Designing a minibinder against a Nocardia DUF4254 protein

Our target is a DUF4254 domain-containing protein from Nocardia: MPRCRIADAGTGESKLPGKDLLLAAMRGMPHRSHPVLEAAAELAILHRCRAHSPGSPGDDEIDRQRAELVLAIDRFVLFVTPVPPGGAPLHTETIGTIVDRLAWHCTDAHITHADDEHAHGMAVLLLHKLADAYDELSEEVARGRRRLPSTFRP

Our starting minibinder, and first reference, is: SEEEFEKGMEVVENVNAKVKQIIRESKGDPKKVAEGLQEYIEDFAKNPEAKEALKKNLQNPNMREAFKDLLKVKLRRFGADDKVDKLFDVVDS

Backbone model:
Amino acid sequence: MPRCRIADAGTGESKLPGKDLLLAAMRGMPHRSHPVLEAAAELAILHRCRAHSPGSPGDDEIDRQRAELVLAIDRFVLFVTPVPPGGAPLHTETIGTIVDRLAWHCTDAHITHADDEHAHGMAVLLLHKLADAYDELSEEVARGRRRLPSTFRP
Amino acid sequence: SEEEFEKGMEVVENVNAKVKQIIRESKGDPKKVAEGLQEYIEDFAKNPEAKEALKKNLQNPNMREAFKDLLKVKLRRFGADDKVDKLFDVVDS
């Protein structure tokens, strides 16, 4: 079983998992009981459920559970990251929202487009570009160099 | 602090591993999942050191609520998510 910090090779001592661990968790690989990895695995399950039964009555429940997981990620991020200075650049999405989009793209690449080689290749490319963006944002947030939008707006 | 994070993660790992074990041993049967969780809660109630460890090391409200919500989603498909609130009520008693 890979160690979280060793598997993140060169990312430092971040309390947020790197993209490789996230993507492995989304594929159902064994992972540590890290809140973000647990949420990512559950988000991937929910996106796979929707992909196999599109338009079913359960879609509203899936959306509610995804929202709960996104909030759990964002609460964890608040716990483990420093308060950034007020002048730090503001990012447009929360970490939880980005992880949810990663889980969707993982499903899109490996289930939805499995039979179309060109669409599959494009979907895999987009997945990895979003994963790279996650790595960069999570590092900046962990260092207090980037602000995230509020999740508790009235 | 780094110590607060590490001890909190140990608690999360232990509880999560036990919940996963209960689900696995129940083979997804919702009645057996609920029964296993109830037994776990009762065992927890009889163990003051375990209660104190969870209470002390999961004090941060963002961490605690994040973990509760994760457990609730995991248990929702078995109709057993109410057991999460019961576990934390025992911890806080």

Every structure and outcome here is a computed prediction, not a measurement.

The first design combines E13N, N16A and A66L, and the model says they greatly weaken the interface. On the binder's first helix, N13 still rests against target S33, but A16 cannot make asparagine's hydrogen bonds to target S33 and E38. On the fourth helix, L66 reaches beyond target A72 to P35 and F76. Lost hydrogen bonds or crowding could be responsible.

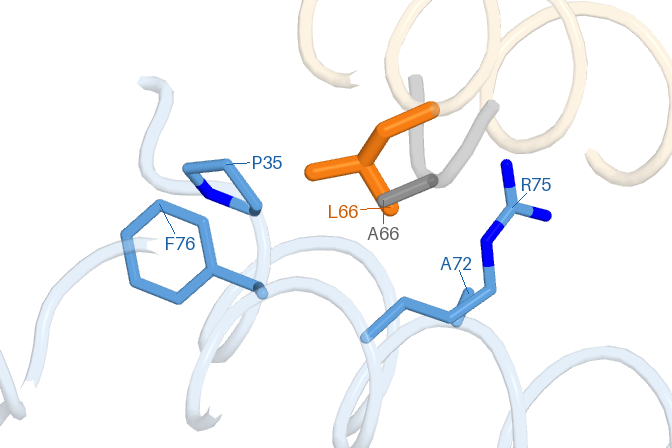
A66L, with the old side chain in gray, the new in orange, and target P35, A72, R75 and F76 in blue. Here and below, any dashes link polar atoms that lie close in one sampled model; the discussion ignores those that don't recur across predictions.

What F5W, M63L and K74L do to predicted binding is weaken it sharply. Binder W5 loses target F76, L63 withdraws from target F76 and F79, and L74 gives up salt bridges to target E38 and E42. Hydrophobic and charged contacts suffer together, so we cannot separate their effects.

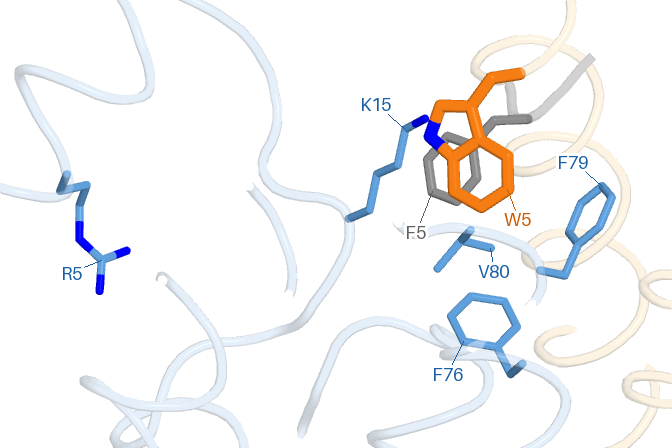
F5W beside target K15, F76, F79 and V80.

The E2R and M63F variant is predicted to engage the target more strongly than the reference does. Binder position 2 loses its salt bridge to target K15, while F63 keeps methionine's partners, target F76 and F79. An aromatic ring may suit those neighbors, though neither replacement is tested alone. This becomes our reference.

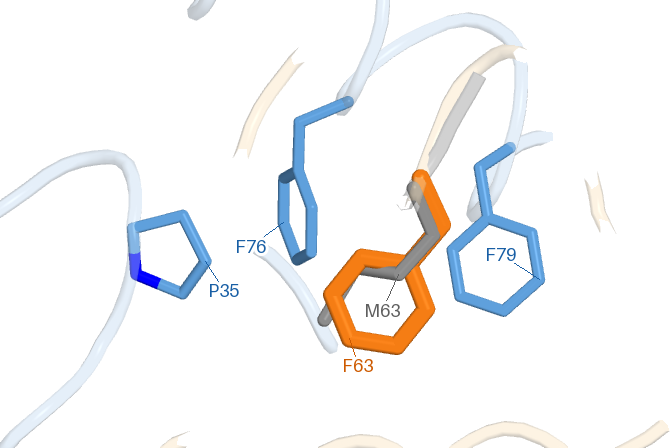
M63F beside target P35, F76 and F79.

Our model estimates that K20P, N62Y and L70F greatly diminish binding. In the reference, binder K20 pairs with target E38, N62 meets target R75 and L78, and L70 sits against target P35, A39 and A72. The variant cannot be placed reliably, so we can only suspect that proline disturbs the helix or the rings fit poorly.

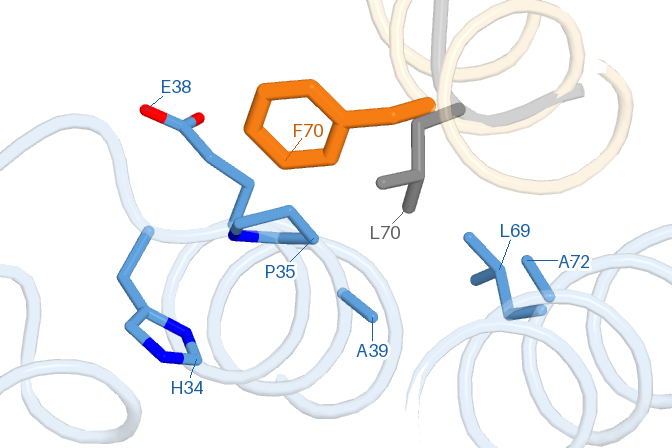
L70F, with the variant laid onto the earlier pose, near target P35, A39, L69 and A72.

Next comes N14D, which the model says weakens the interface. Neither side chain makes lasting contact with the target, yet along the same helix binder E4, F5 and M9 lose or exchange partners. The effect appears indirect.

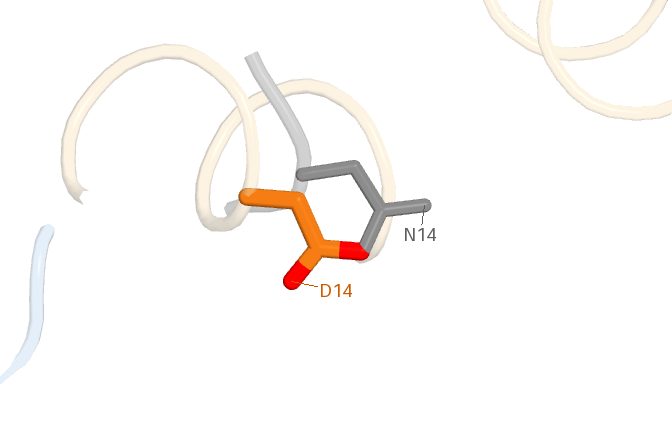
N14D, with no target residue close enough to draw.

What K20R does to predicted binding is leave it about as it is. Arginine keeps the salt bridge to target E38 and adds a hydrogen bond to target S33, while binder K74 loses its pairing with target E42. These may cancel, and the reference stays.

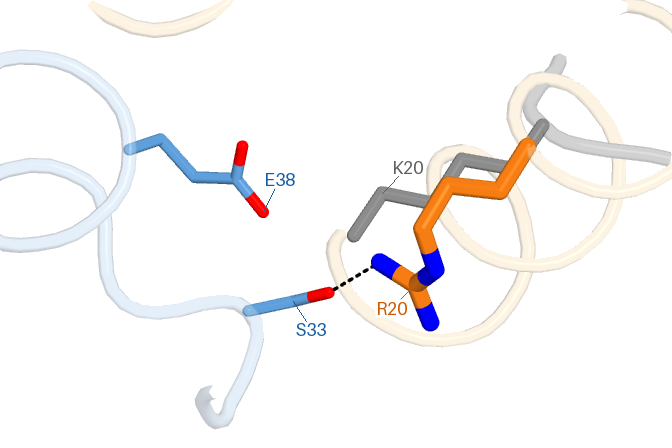
K20R beside target S33 and E38.

The N60T variant is predicted to bind far less strongly than the reference. Either side chain at this binder loop position touches target F79, but binder E4 now loses F79 and binder N62 loses target L78. That hardly explains so large a drop; perhaps branched threonine suits the loop's shape poorly.

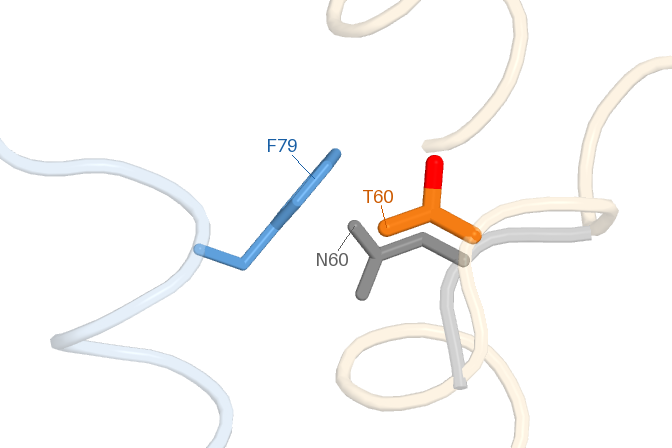
N60T beside target F79.

For F5Y, L70M and R76K, our model estimates much weaker binding. Binder Y5 keeps its partners, but M70 holds only target P35, losing A39 and A72. Binder K76 pairs with target E68 but no longer E61. Leucine may fill the space over those small alanines better than flexible methionine.

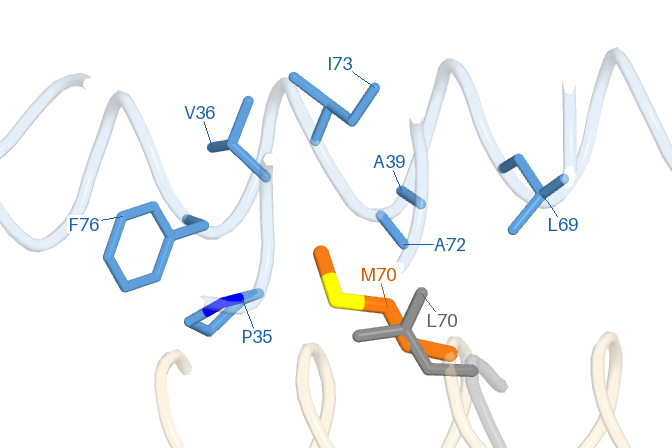
L70M near target P35, A39, L69 and A72.

The model says N16T, F63I and A66Q severely weaken the interface. Beforehand, binder N16 hydrogen-bonds to target S33, while F63 and A66 cover target A72, F76 and F79. No dependable arrangement emerges afterward, but a long, polar glutamine may be hard to accommodate where alanine sat.

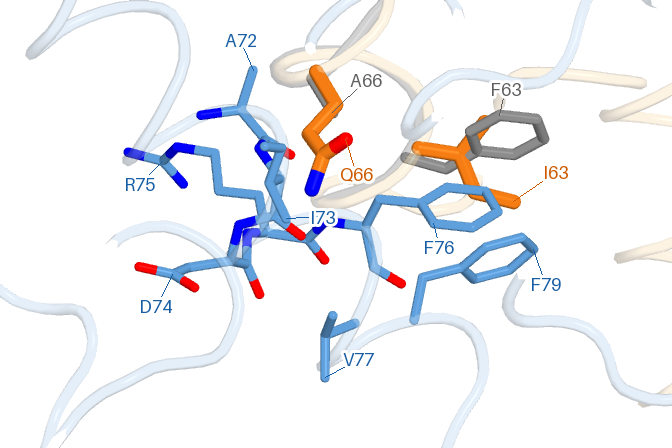
A66Q and F63I, with the variant laid onto the earlier pose, near target A72, R75, F76 and F79.

What N16L, K20R and E65L do to predicted binding is strengthen it. Binder L16 trades a hydrogen bond for broader packing across target S33, P35 and E38. Binder R20 keeps the E38 salt bridge and hydrogen-bonds to target S33 and the H31 backbone, while L65 stays against target R75. Since K20R alone changed little, the leucines probably contribute, perhaps in concert with it. All three carry forward.

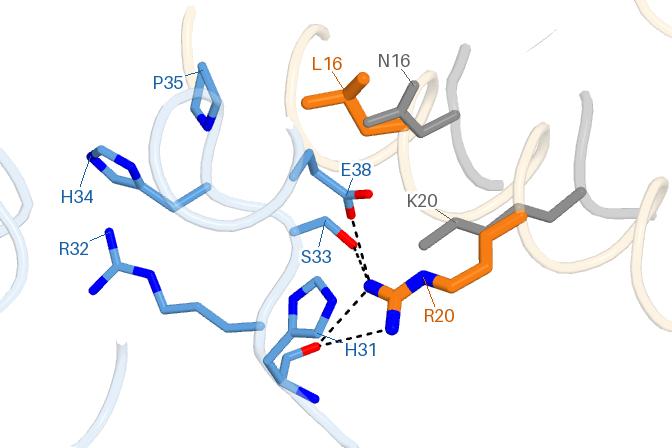
N16L and K20R beside target H31, S33, P35 and E38.

The L16N and N60W variant is expected to engage the target less strongly than this new reference. Binder N16 hydrogen-bonds to the backbone of target S33 but loses P35, and W60 reaches target R3 as well as F79. The cost could lie in removing leucine, altering the loop, or both.

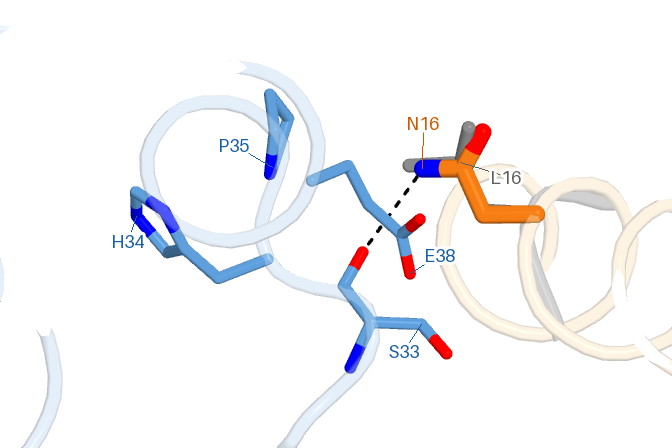
L16N beside target S33, H34, P35 and E38.

Our model estimates that E6I leaves binding essentially unchanged. Neither residue at this first-helix position has a consistent target partner, so the added hydrophobic surface presumably has nothing to cover. We keep the reference.

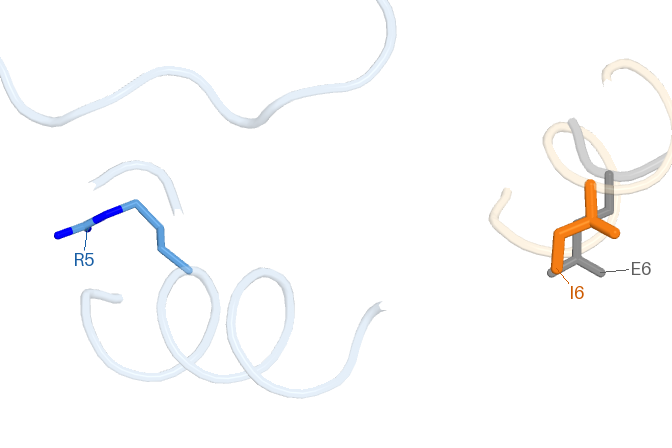
E6I with target R5.

With N57M, the model says the interface strengthens. Asparagine on the binder's third helix only grazes target F79, whereas methionine settles against it, and binder F5 regains target K15. A longer, nonpolar side chain plausibly covers the F79 ring better. This design becomes the reference.

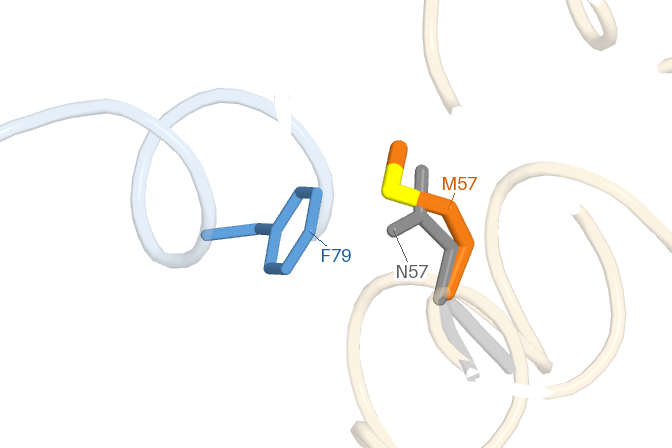
N57M beside target F79.

What R76E does to predicted binding is very little. Arginine forms salt bridges with target E61 and E68. Glutamate faces those like charges, but pairs with target R64 and hydrogen-bonds to target Q65. This mixed surface seems to accept either charge, and the reference keeps R76.

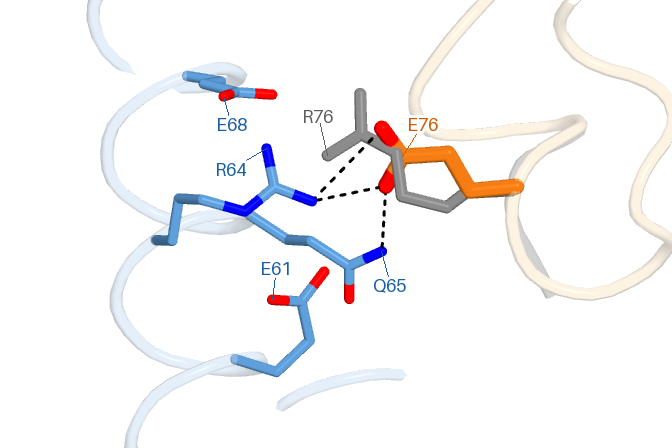
R76E among target E61, R64, Q65 and E68.

The F63S and K74L variant is predicted to bind about as strongly as the reference. Binder S63 keeps target F79 but loses F76, and L74 touches target E42 without lysine's salt bridges. The contacts do not explain this tolerance, but apparently neither F63 nor K74 is indispensable here. The reference stays.

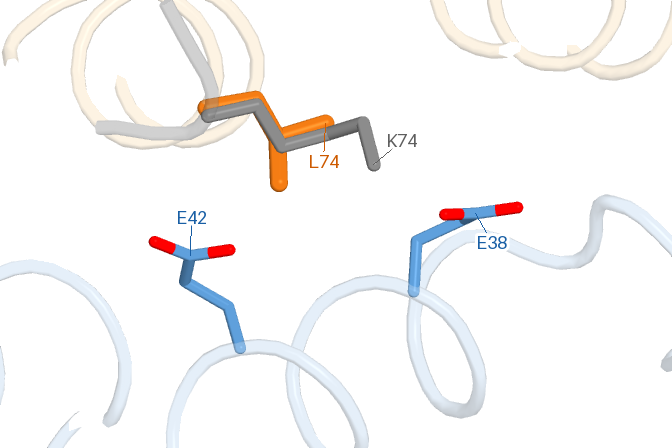
K74L beside target E38 and E42.

Our model estimates that N62D and L70W greatly diminish binding. The binder shifts to a different pose: its D62 leaves target R75 and L78 for L21 and a salt bridge with R32, and its W70 leaves target P35, E38 and A39 for P30. Tryptophan may be too large for the original site, though the new charge could also matter.

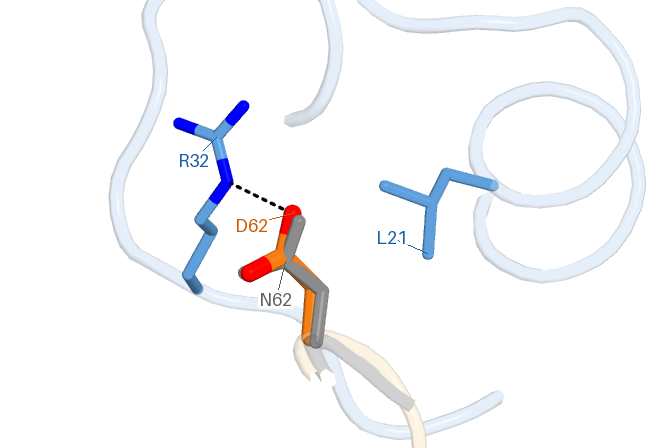
N62D, with the old binder laid onto the new pose, near target L21 and R32.

The best design overall carries E2R, N16L, K20R, N57M, F63 in place of M63, and E65L. It has a confidently modelled interface and is predicted to bind far better than the start: SREEFEKGMEVVENVLAKVRQIIRESKGDPKKVAEGLQEYIEDFAKNPEAKEALKKMLQNPNFRLAFKDLLKVKLRRFGADDKVDKLFDVVDS

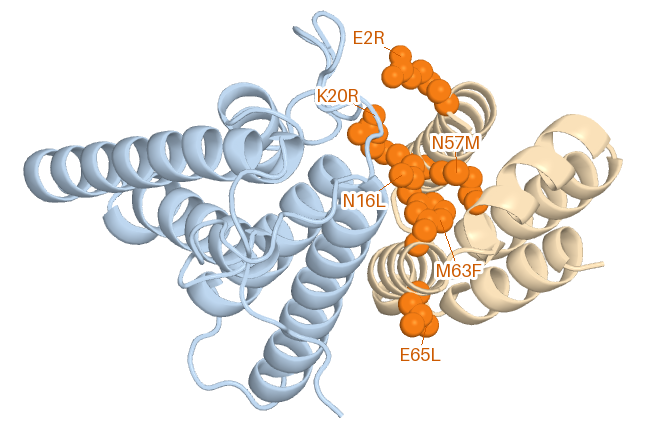
The final complex, with the target in pale blue, the binder in pale orange and side chains that differ from the start as orange spheres.

So what does this target want? The predictions favor nonpolar cover around target F76 and F79, supplied by binder F5, M57, F63 and A66. Methionine at 57 is the only gain isolated by a single replacement, while position 63 can tolerate serine, at least alongside K74L. Near target S33, P35 and E38, they favor binder leucine at 16 for packing, together with arginine at 20 for hydrogen bonds and a salt bridge. Binder K74 and R77 complement the acidic patch at target E38 and E42, although K74 appears dispensable, and position 76 takes either charge.

The predictions also favor keeping the binder's asparagines at 14 and 60, where single replacements do harm. Every design that alters binder F5, N62, A66 or L70 fares far worse, though always with other replacements present. The cautious choice is to keep phenylalanine at 5, asparagine at 62, a small side chain at 66 and leucine at 70, and to avoid extra bulk at those sites or proline within a contacting helix.